A nanobody against phosphoribosyl-ATP pyrophosphatase

The starting design is a 124-residue nanobody that sits against helices and a short loop of phosphoribosyl-ATP pyrophosphatase from Gammaproteobacteria. All structures here, and all verdicts on binding, come from computation rather than experiment.

Target: MNKEITFLINLEKIINERQKNPVDLSYTAQLFKAGKKRIAQKVGEEGVELAIAGATGSRDEIIDESADLLYHLLVLLADQKISLSDISKRLEGRNKKIKQNV

Starting design: EVQLVESGGGLVQPGGSLRLSCAASGRLSGIKVMGWYRQAPGKGRELVAGIFLALGTTGYADSVKGRFTISRDNAKNTLYLQMNSLRPEDTAVYYCAFSYSPYAMENSDGADYWGQGTLVTVSS

Computed backbone of the complex, before any changes:
Amino acid sequence: MNKEITFLINLEKIINERQKNPVDLSYTAQLFKAGKKRIAQKVGEEGVELAIAGATGSRDEIIDESADLLYHLLVLLADQKISLSDISKRLEGRNKKIKQNV
Amino acid sequence: EVQLVESGGGLVQPGGSLRLSCAASGRLSGIKVMGWYRQAPGKGRELVAGIFLALGTTGYADSVKGRFTISRDNAKNTLYLQMNSLRPEDTAVYYCAFSYSPYAMENSDGADYWGQGTLVTVSS
């Protein structure tokens, strides 16, 4: 069950490795080289693609665009030295506050 | 679905040149990466050249930089690999590959669509 979700941690490691050891044949390395404005643009583009898929697309299209958005989000986070763990801790903290107030 | 058909392989002497072609058909909308892989006998498949459509850039393996050029003809939906200054170590089956995901081609079998391969043999 957690194997598929745990892959997101492995993907983050792969992305970090590409940032540290850039190679010409890596889209990820080229994206880091292009810089933060280009990375931010890609996140926005994939967000719009997902919104379109969510409104009018098939299940497979929604899954594909969600994967693309998640990937570029992880690249953006790595570029800013923010981890997936940092995001999860923030979300967990918000959820604990909700339970305490209910 | 996408269908890819490679052609242009053959036997060539060291120092020679070949141009591989990959004719693409089917639904090409949404393709983000186009590339050439090769697999030498007893070796794993490796990406040698790619076009990253989302960034408008190309990339090459260090072993082929300066000798190989990837290009495409959008009107014909054809991907090319110009291979110059060929060496015996370039001997391999060459595969054309397309992907909807630009990051999937960072591994040897991550592309969504593959051609059947075309054999290039470089020997004196």

Numbering is sequential along each chain, not by an antibody scheme. The binder's CDR2 and nearby framework cover target Asp24, Leu25, Tyr27, Gln30 and Leu31 and reach Arg38, while CDR3 meets target Arg18, Ser26 to Thr28, Asp68 and Tyr71. Replacements are always in the binder. Each mutant is built on and compared with the reference, the best design so far.

The first mutant combines Phe52Tyr and Tyr103Lys. Phe52, in CDR2, rests on target Leu25, Tyr27 and Gln30; Tyr103, in CDR3, lies against target Tyr71 and hydrogen-bonds to Asp68. Carrying both replacements, the modelled complex appears less stable than the reference. No reliable pose emerges, so neither the added hydroxyl nor the exchange of a ring for a charge can be singled out.

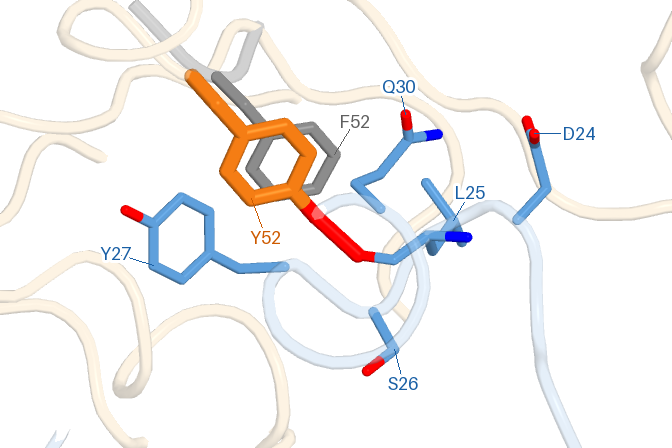
Phe52Tyr beside target Leu25, Tyr27 and Gln30, with the old side chain gray, the new one orange and target residues blue. In every panel, a dashed line is a polar contact in that particular model; the description keeps to bonds found in a majority of the models.

Ala54Pro and Glu106Thr come next. The Ala54 backbone hydrogen-bonds to target Arg38, while Glu106 forms a salt bridge with target Arg18 and hydrogen bonds along Ser26 to Thr28. In terms of predicted binding, the pair is neither a gain nor a loss, and is not retained. Thr106 only grazes Arg18, but Pro54 meets target Tyr27 and the backbone of binder Leu55 takes over the Arg38 bond. New contacts may offset lost ones.

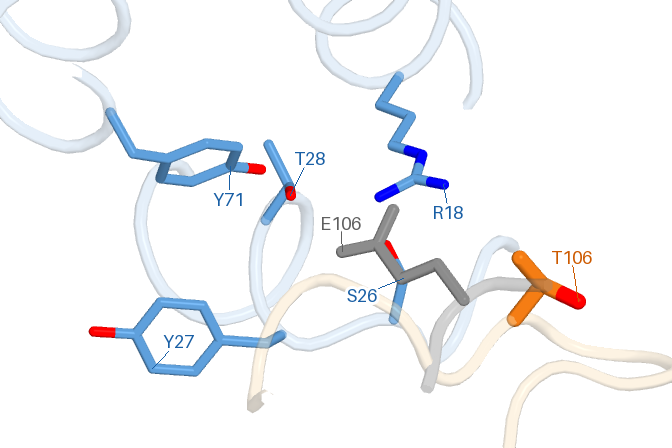
Glu106Thr with target Arg18, Ser26, Tyr27 and Thr28.

Ser101Thr and Ser108Gly alter CDR3, where Ser101 brushes target Asp68 and Ser108 makes no lasting contact. The pair is expected to improve binding, and this mutant becomes the reference. The contacts at both positions are unchanged and do not explain the gain.

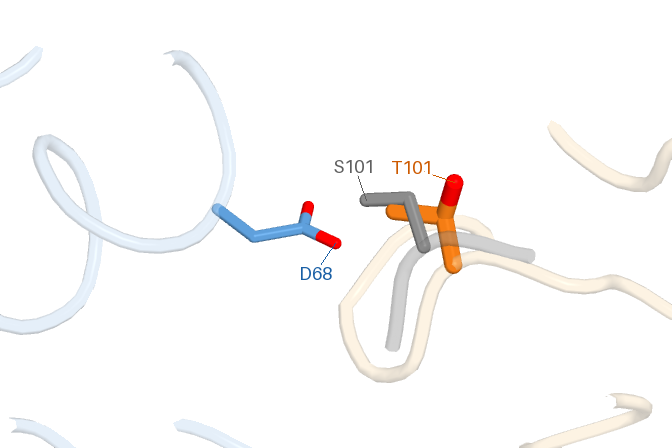
Ser101Thr with target Asp68.

Phe52Leu alone replaces the ring lying on target Leu25, Tyr27 and Gln30. The computed result is much weaker binding. Leu52 keeps Tyr27 and Gln30 but loses Leu25, suggesting that the smaller side chain, unaided, covers this patch poorly.

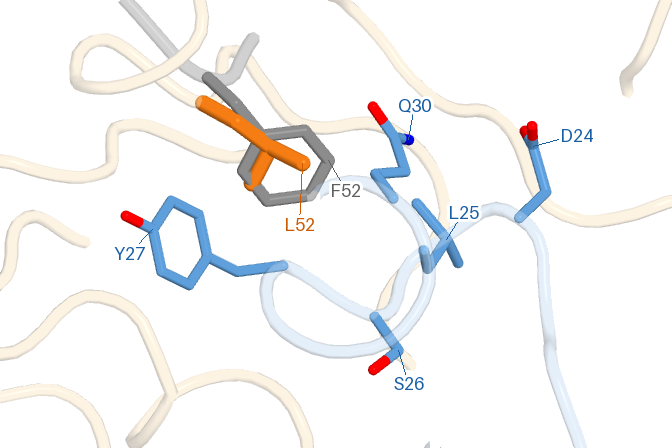
Phe52Leu with target Asp24 to Tyr27 and Gln30.

Ala54Phe enlarges a CDR2 residue that, in the current reference, only skims target Tyr27, Arg38 and Lys42. This replacement tends to improve predicted binding and is carried forward. Phe54 lies against target Arg38, Gln41 and Lys42, and its backbone hydrogen-bonds to Arg38. The ring probably buries the hydrocarbon stems of these long polar side chains, outweighing a new approach between the like charges of binder Lys32 and target Lys42.

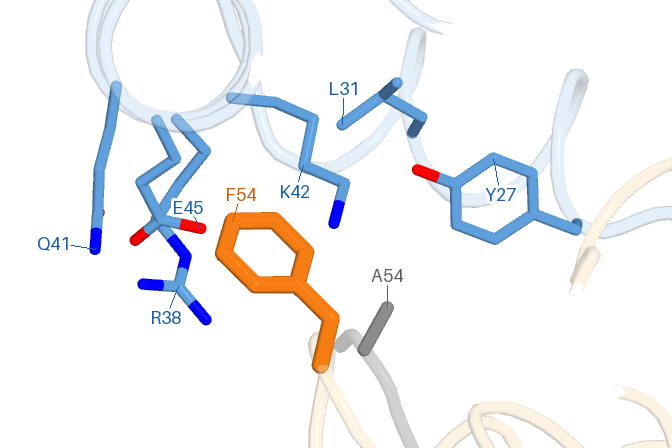
Ala54Phe with target Arg38, Gln41 and Lys42.

Phe52Leu is now paired with Glu106His, changing the ring on target Leu25, Tyr27 and Gln30 and the acid that binds target Arg18. Once both are introduced, the nanobody is predicted to be a far weaker binder. Its placement is uncertain, and since Leu52 alone was already costly, the effect of His106 is unclear.

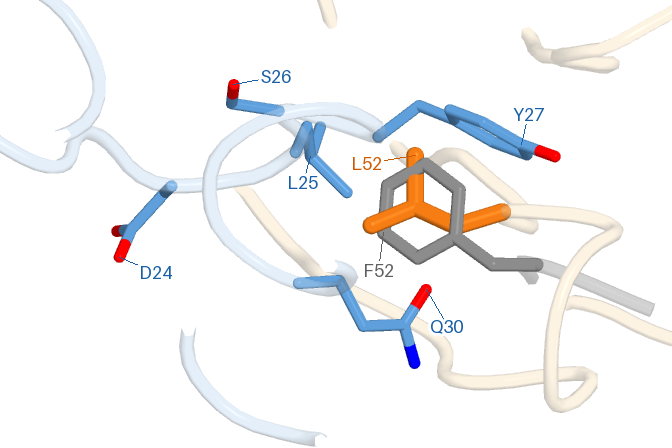
Phe52Leu beside target Leu25, Tyr27 and Gln30.

Phe54Pro and Gly59Thr both fall in CDR2. Phe54 covers target Arg38, Gln41 and Lys42, and Gly59 lightly touches target Asp24, Leu25 and Gln30. With this pair, the modelled complex appears much less stable and has no dependable pose. Proline was tolerated at 54 earlier, so loss of the ring or crowding by Thr59 is likelier than a ban on proline.

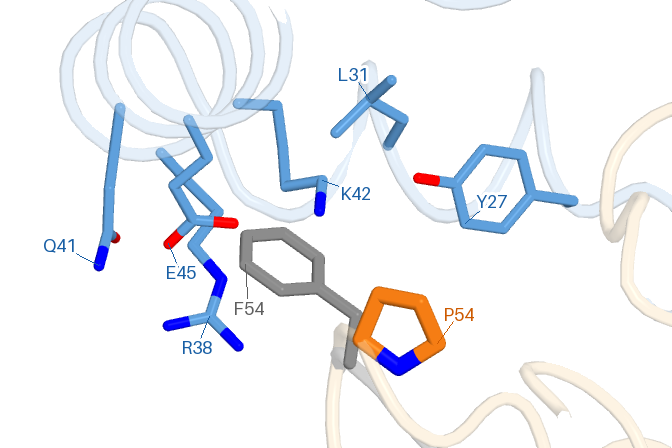
Phe54Pro with target Arg38, Gln41 and Lys42.

Thr58Met changes a CDR2 residue whose backbone hydrogen-bonds to target Gln30. For predicted binding it is neither an advance nor a setback, and Thr58 stays. Met58 keeps the same bond, which presumably depends little on the side chain.

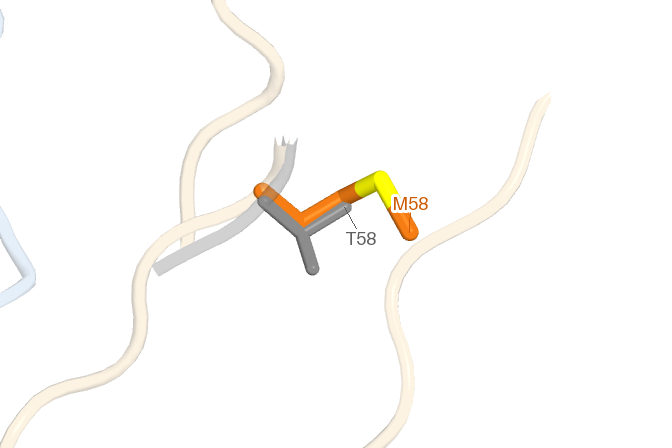
Thr58Met, with no target residue near enough to be drawn.

Phe52Leu and Leu55Ile alter neighbors that share target Tyr27 and Gln30, with Phe52 also touching Leu25 and Leu55 touching Leu31. Together they are expected to weaken binding greatly. No trustworthy pose results; Leu52 could account for the loss, leaving the effect of Ile55 unknown.

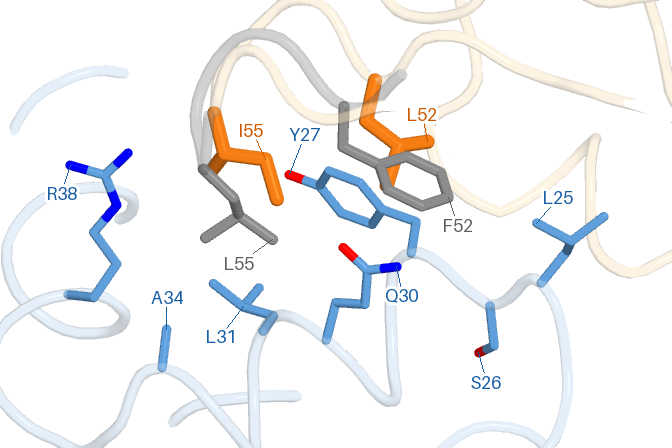
Phe52Leu and Leu55Ile with target Leu25, Tyr27, Gln30 and Leu31.

Phe52Trp and Pro102Tyr enlarge two residues touching target Tyr27: Phe52, which also covers Leu25 and Gln30, and Pro102 in CDR3. The calculation gives far weaker binding. Trp52 trades Gln30 for target Ser26, Tyr102 extends to target Asp68, Tyr71 and His72, and binder Phe54 loses its hold on target Arg38. The added bulk may disturb the fit despite reaching more surface.

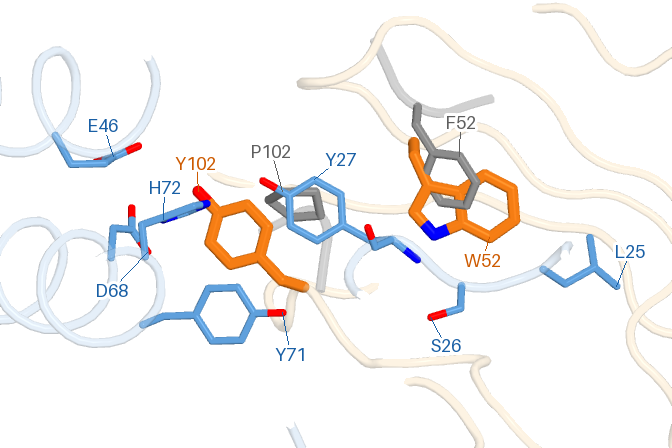
Phe52Trp and Pro102Tyr with target Leu25, Tyr27, Asp68, Tyr71 and His72.

Consider Phe52Met with Asn107Ser. Phe52 sits on target Leu25, Tyr27 and Gln30, and Asn107, in CDR3, hydrogen-bonds to target Arg18. The combination tends to worsen predicted binding. Met52 keeps the same partners, but Ser107 has no steady contact, and the bond from binder Thr58 to target Gln30 disappears. Either the lost bonds or a flexible chain in place of a rigid ring could be responsible.

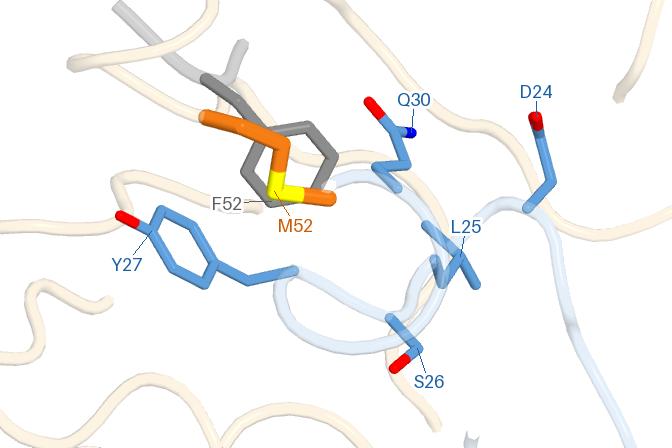
Phe52Met with target Leu25, Tyr27 and Gln30.

Phe52Ile accompanies Tyr103Phe. Phe52 occupies the target's Leu25 patch, while Tyr103 now rests on target Tyr27, Tyr71 and His72 and hydrogen-bonds to Asp68. With both in place, the nanobody becomes a weaker binder in the model. The pose shifts: Ile52 stays on its patch, but Phe103, lacking the hydroxyl that bonded to Asp68, moves to target Leu11. That hydroxyl may help position CDR3, though it is not tested alone.

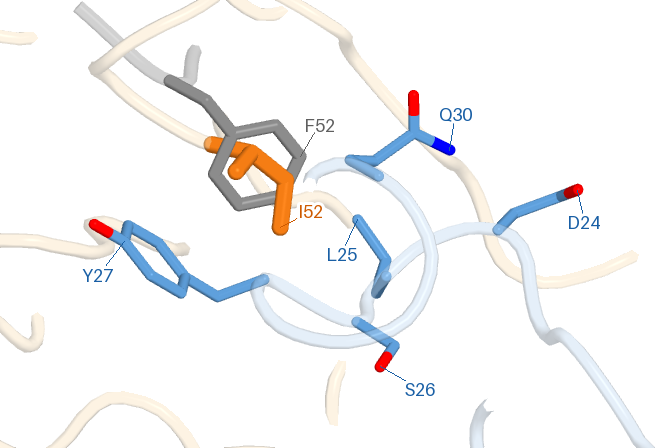
Phe52Ile with target Leu25, Ser26, Tyr27 and Gln30.

Phe52Leu with Gly59Tyr changes two residues at target Leu25 and Gln30, which Phe52 covers and Gly59 scarcely reaches. Carrying both, the modelled complex appears about as stable as the reference, which stays in place. In a shifted pose, Leu52 and Tyr59 both contact Leu25, Tyr59 also meets target Asp24, and binder Arg27 and Lys32 form salt bridges with target Asp64 and Asp68, respectively. The new ring and these charge pairs may compensate for the smaller residue at 52.

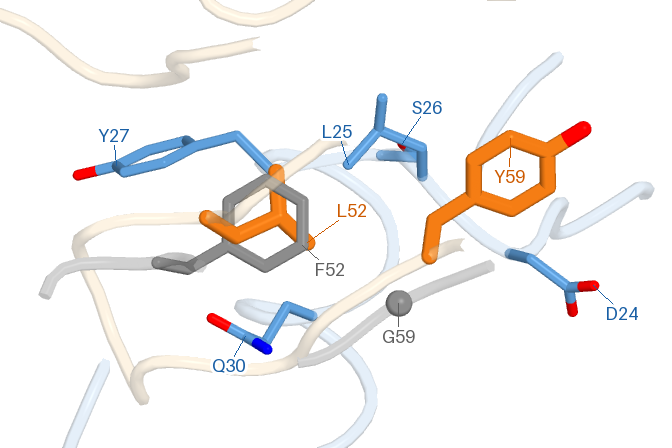
Phe52Leu and Gly59Tyr with target Asp24 to Tyr27 and Gln30.

Pro102Met and Tyr103Ile replace adjacent CDR3 residues on target Tyr27, with Tyr103 also engaging Asp68, Tyr71 and His72. In predicted binding, they are a large step backward. Met102 touches Tyr27 and Tyr71, and Ile103 touches Tyr71 and target Leu11 but cannot bond to Asp68 through its side chain. Binder Phe54 also stops resting on target Arg38 and Gln41, suggesting that the disturbance spreads to CDR2.

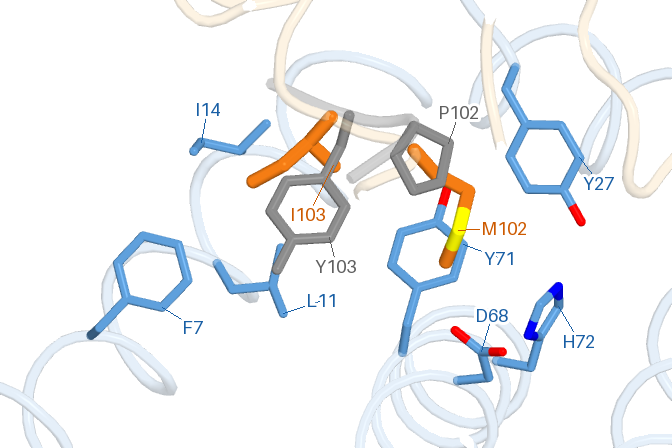
Pro102Met and Tyr103Ile with target Leu11, Tyr27, Asp68 and Tyr71, the old binder overlaid on the new pose.

Gly59Ser and Pro102Ala change the glycine near target Asp24, Leu25 and Gln30 and the proline on target Tyr27. They are expected to weaken binding sharply. Ser59 hydrogen-bonds to Gln30 and the Asp24 backbone, while binder Thr58 loses its Gln30 bond; Ala102 still touches Tyr27. These contacts hardly explain so large a loss, though removing proline may loosen CDR3.

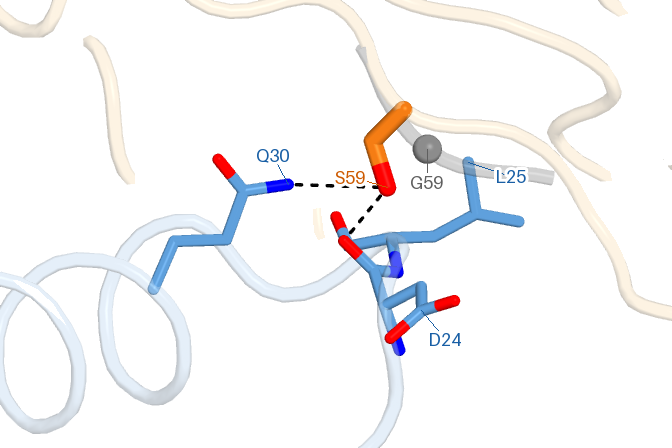
Gly59Ser with target Asp24, Leu25 and Gln30.

Gly30Arg and Val33Ala lie in CDR1, where neither original residue makes sustained contact with the target. Computation gives much tighter binding, and the mutant becomes the reference. Arg30 forms salt bridges with target Glu61 and Glu65, while Ala33 stays off the target. Binder Phe52 gains target Ser26 and Phe54 gains target Glu45. Reaching the acidic patch is the likeliest cause, although an indirect contribution from Ala33 cannot be excluded.

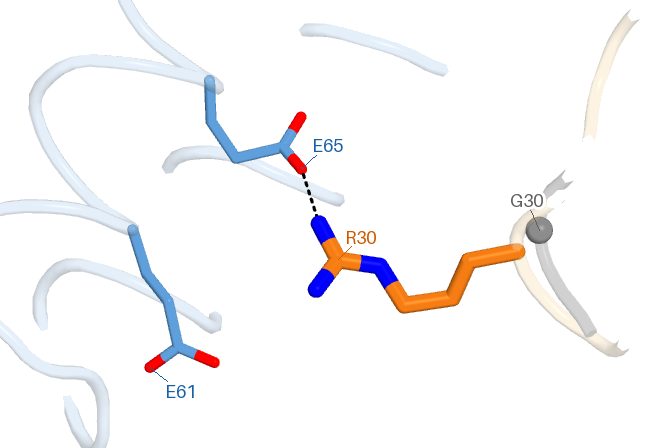
Gly30Arg with target Glu61 and Glu65.

Take Phe54Trp with Thr101Tyr. Phe54 spans target Arg38, Gln41, Lys42 and Glu45, and Thr101 grazes target Asp68. This pair tends to worsen predicted binding markedly. Trp54 keeps Lys42 and the backbone bond to Arg38 but turns toward target Tyr27, Glu46, Asp68 and His72, while Tyr101 hydrogen-bonds to target Asp64. The larger ring may not fit where phenylalanine does, but either replacement could contribute.

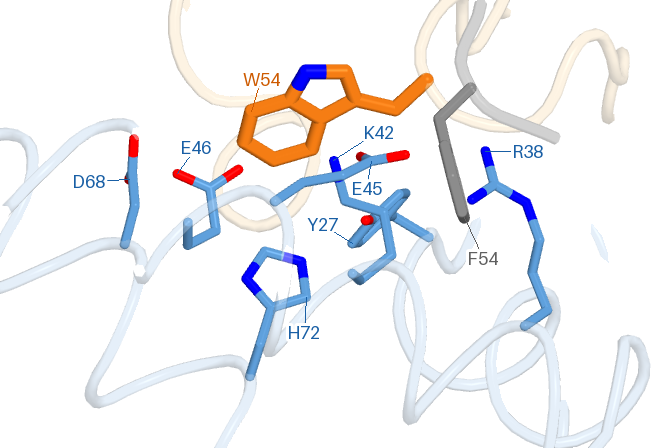
Phe54Trp with target Tyr27, Arg38, Lys42, Glu46, Asp68 and His72.

Gly50Leu and Pro102Arg change a CDR2 glycine in faint contact with target Leu25 and the proline on target Tyr27. Once they are introduced, the nanobody is predicted to be a much weaker binder. No convincing pose is found, so crowding at 50 and the loss of proline at 102 both remain possible causes.

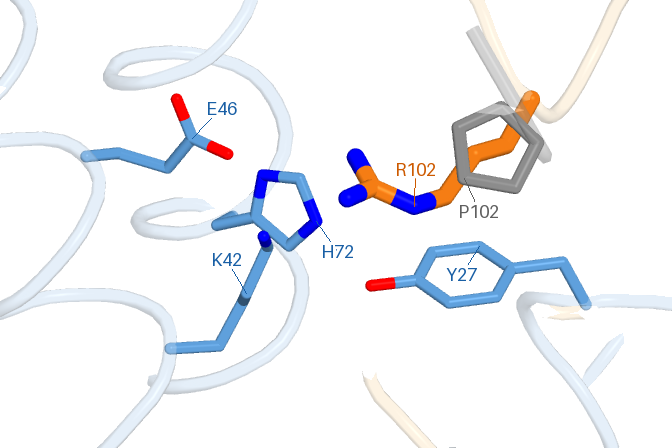
Pro102Arg with target Tyr27, Lys42, Glu46 and His72.

The best design overall carries Gly30Arg, Val33Ala, Ala54Phe, Ser101Thr and Ser108Gly. It is predicted to bind far better than the starting design, with a confidently modelled interface.

Final design: EVQLVESGGGLVQPGGSLRLSCAASGRLSRIKAMGWYRQAPGKGRELVAGIFLFLGTTGYADSVKGRFTISRDNAKNTLYLQMNSLRPEDTAVYYCAFSYTPYAMENGDGADYWGQGTLVTVSS

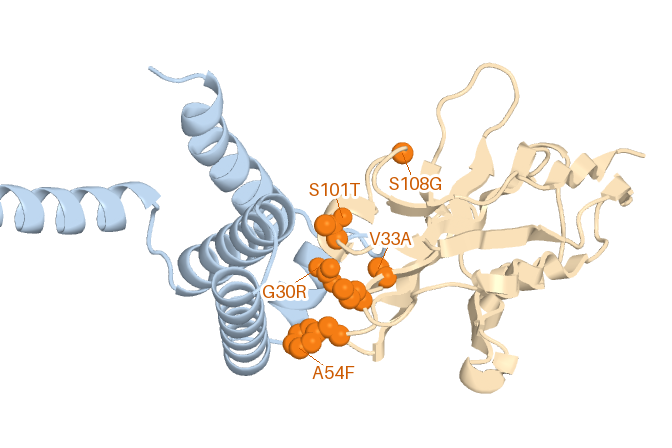
The final complex, with the target pale blue, the binder pale orange and side chains that differ from the start as orange spheres.

The predictions favor a binder that covers target Leu25, Tyr27 and Gln30 with nonpolar side chains, using Phe52 supported by Leu47, Leu55 and Pro102. They favor another phenylalanine at 54, against target Arg38, Gln41 and Lys42, and a tyrosine at 103 that can both rest on target Tyr71 and bond to Asp68. A long basic residue at 30 suits target Glu61 and Glu65, and arrived with alanine at 33. Polar contacts from binder Thr57, the Thr58 backbone and Glu106 complete the interface, though 58 and 106 appear more tolerant of change.

The predictions discourage replacing Phe52, which only broke even alongside Tyr59. Every mutant that replaced Pro102 or Tyr103, or put tryptophan at 52 or 54, also lost predicted binding, although each carried a second replacement. Bulk that gains new contacts while displacing established ones is best avoided.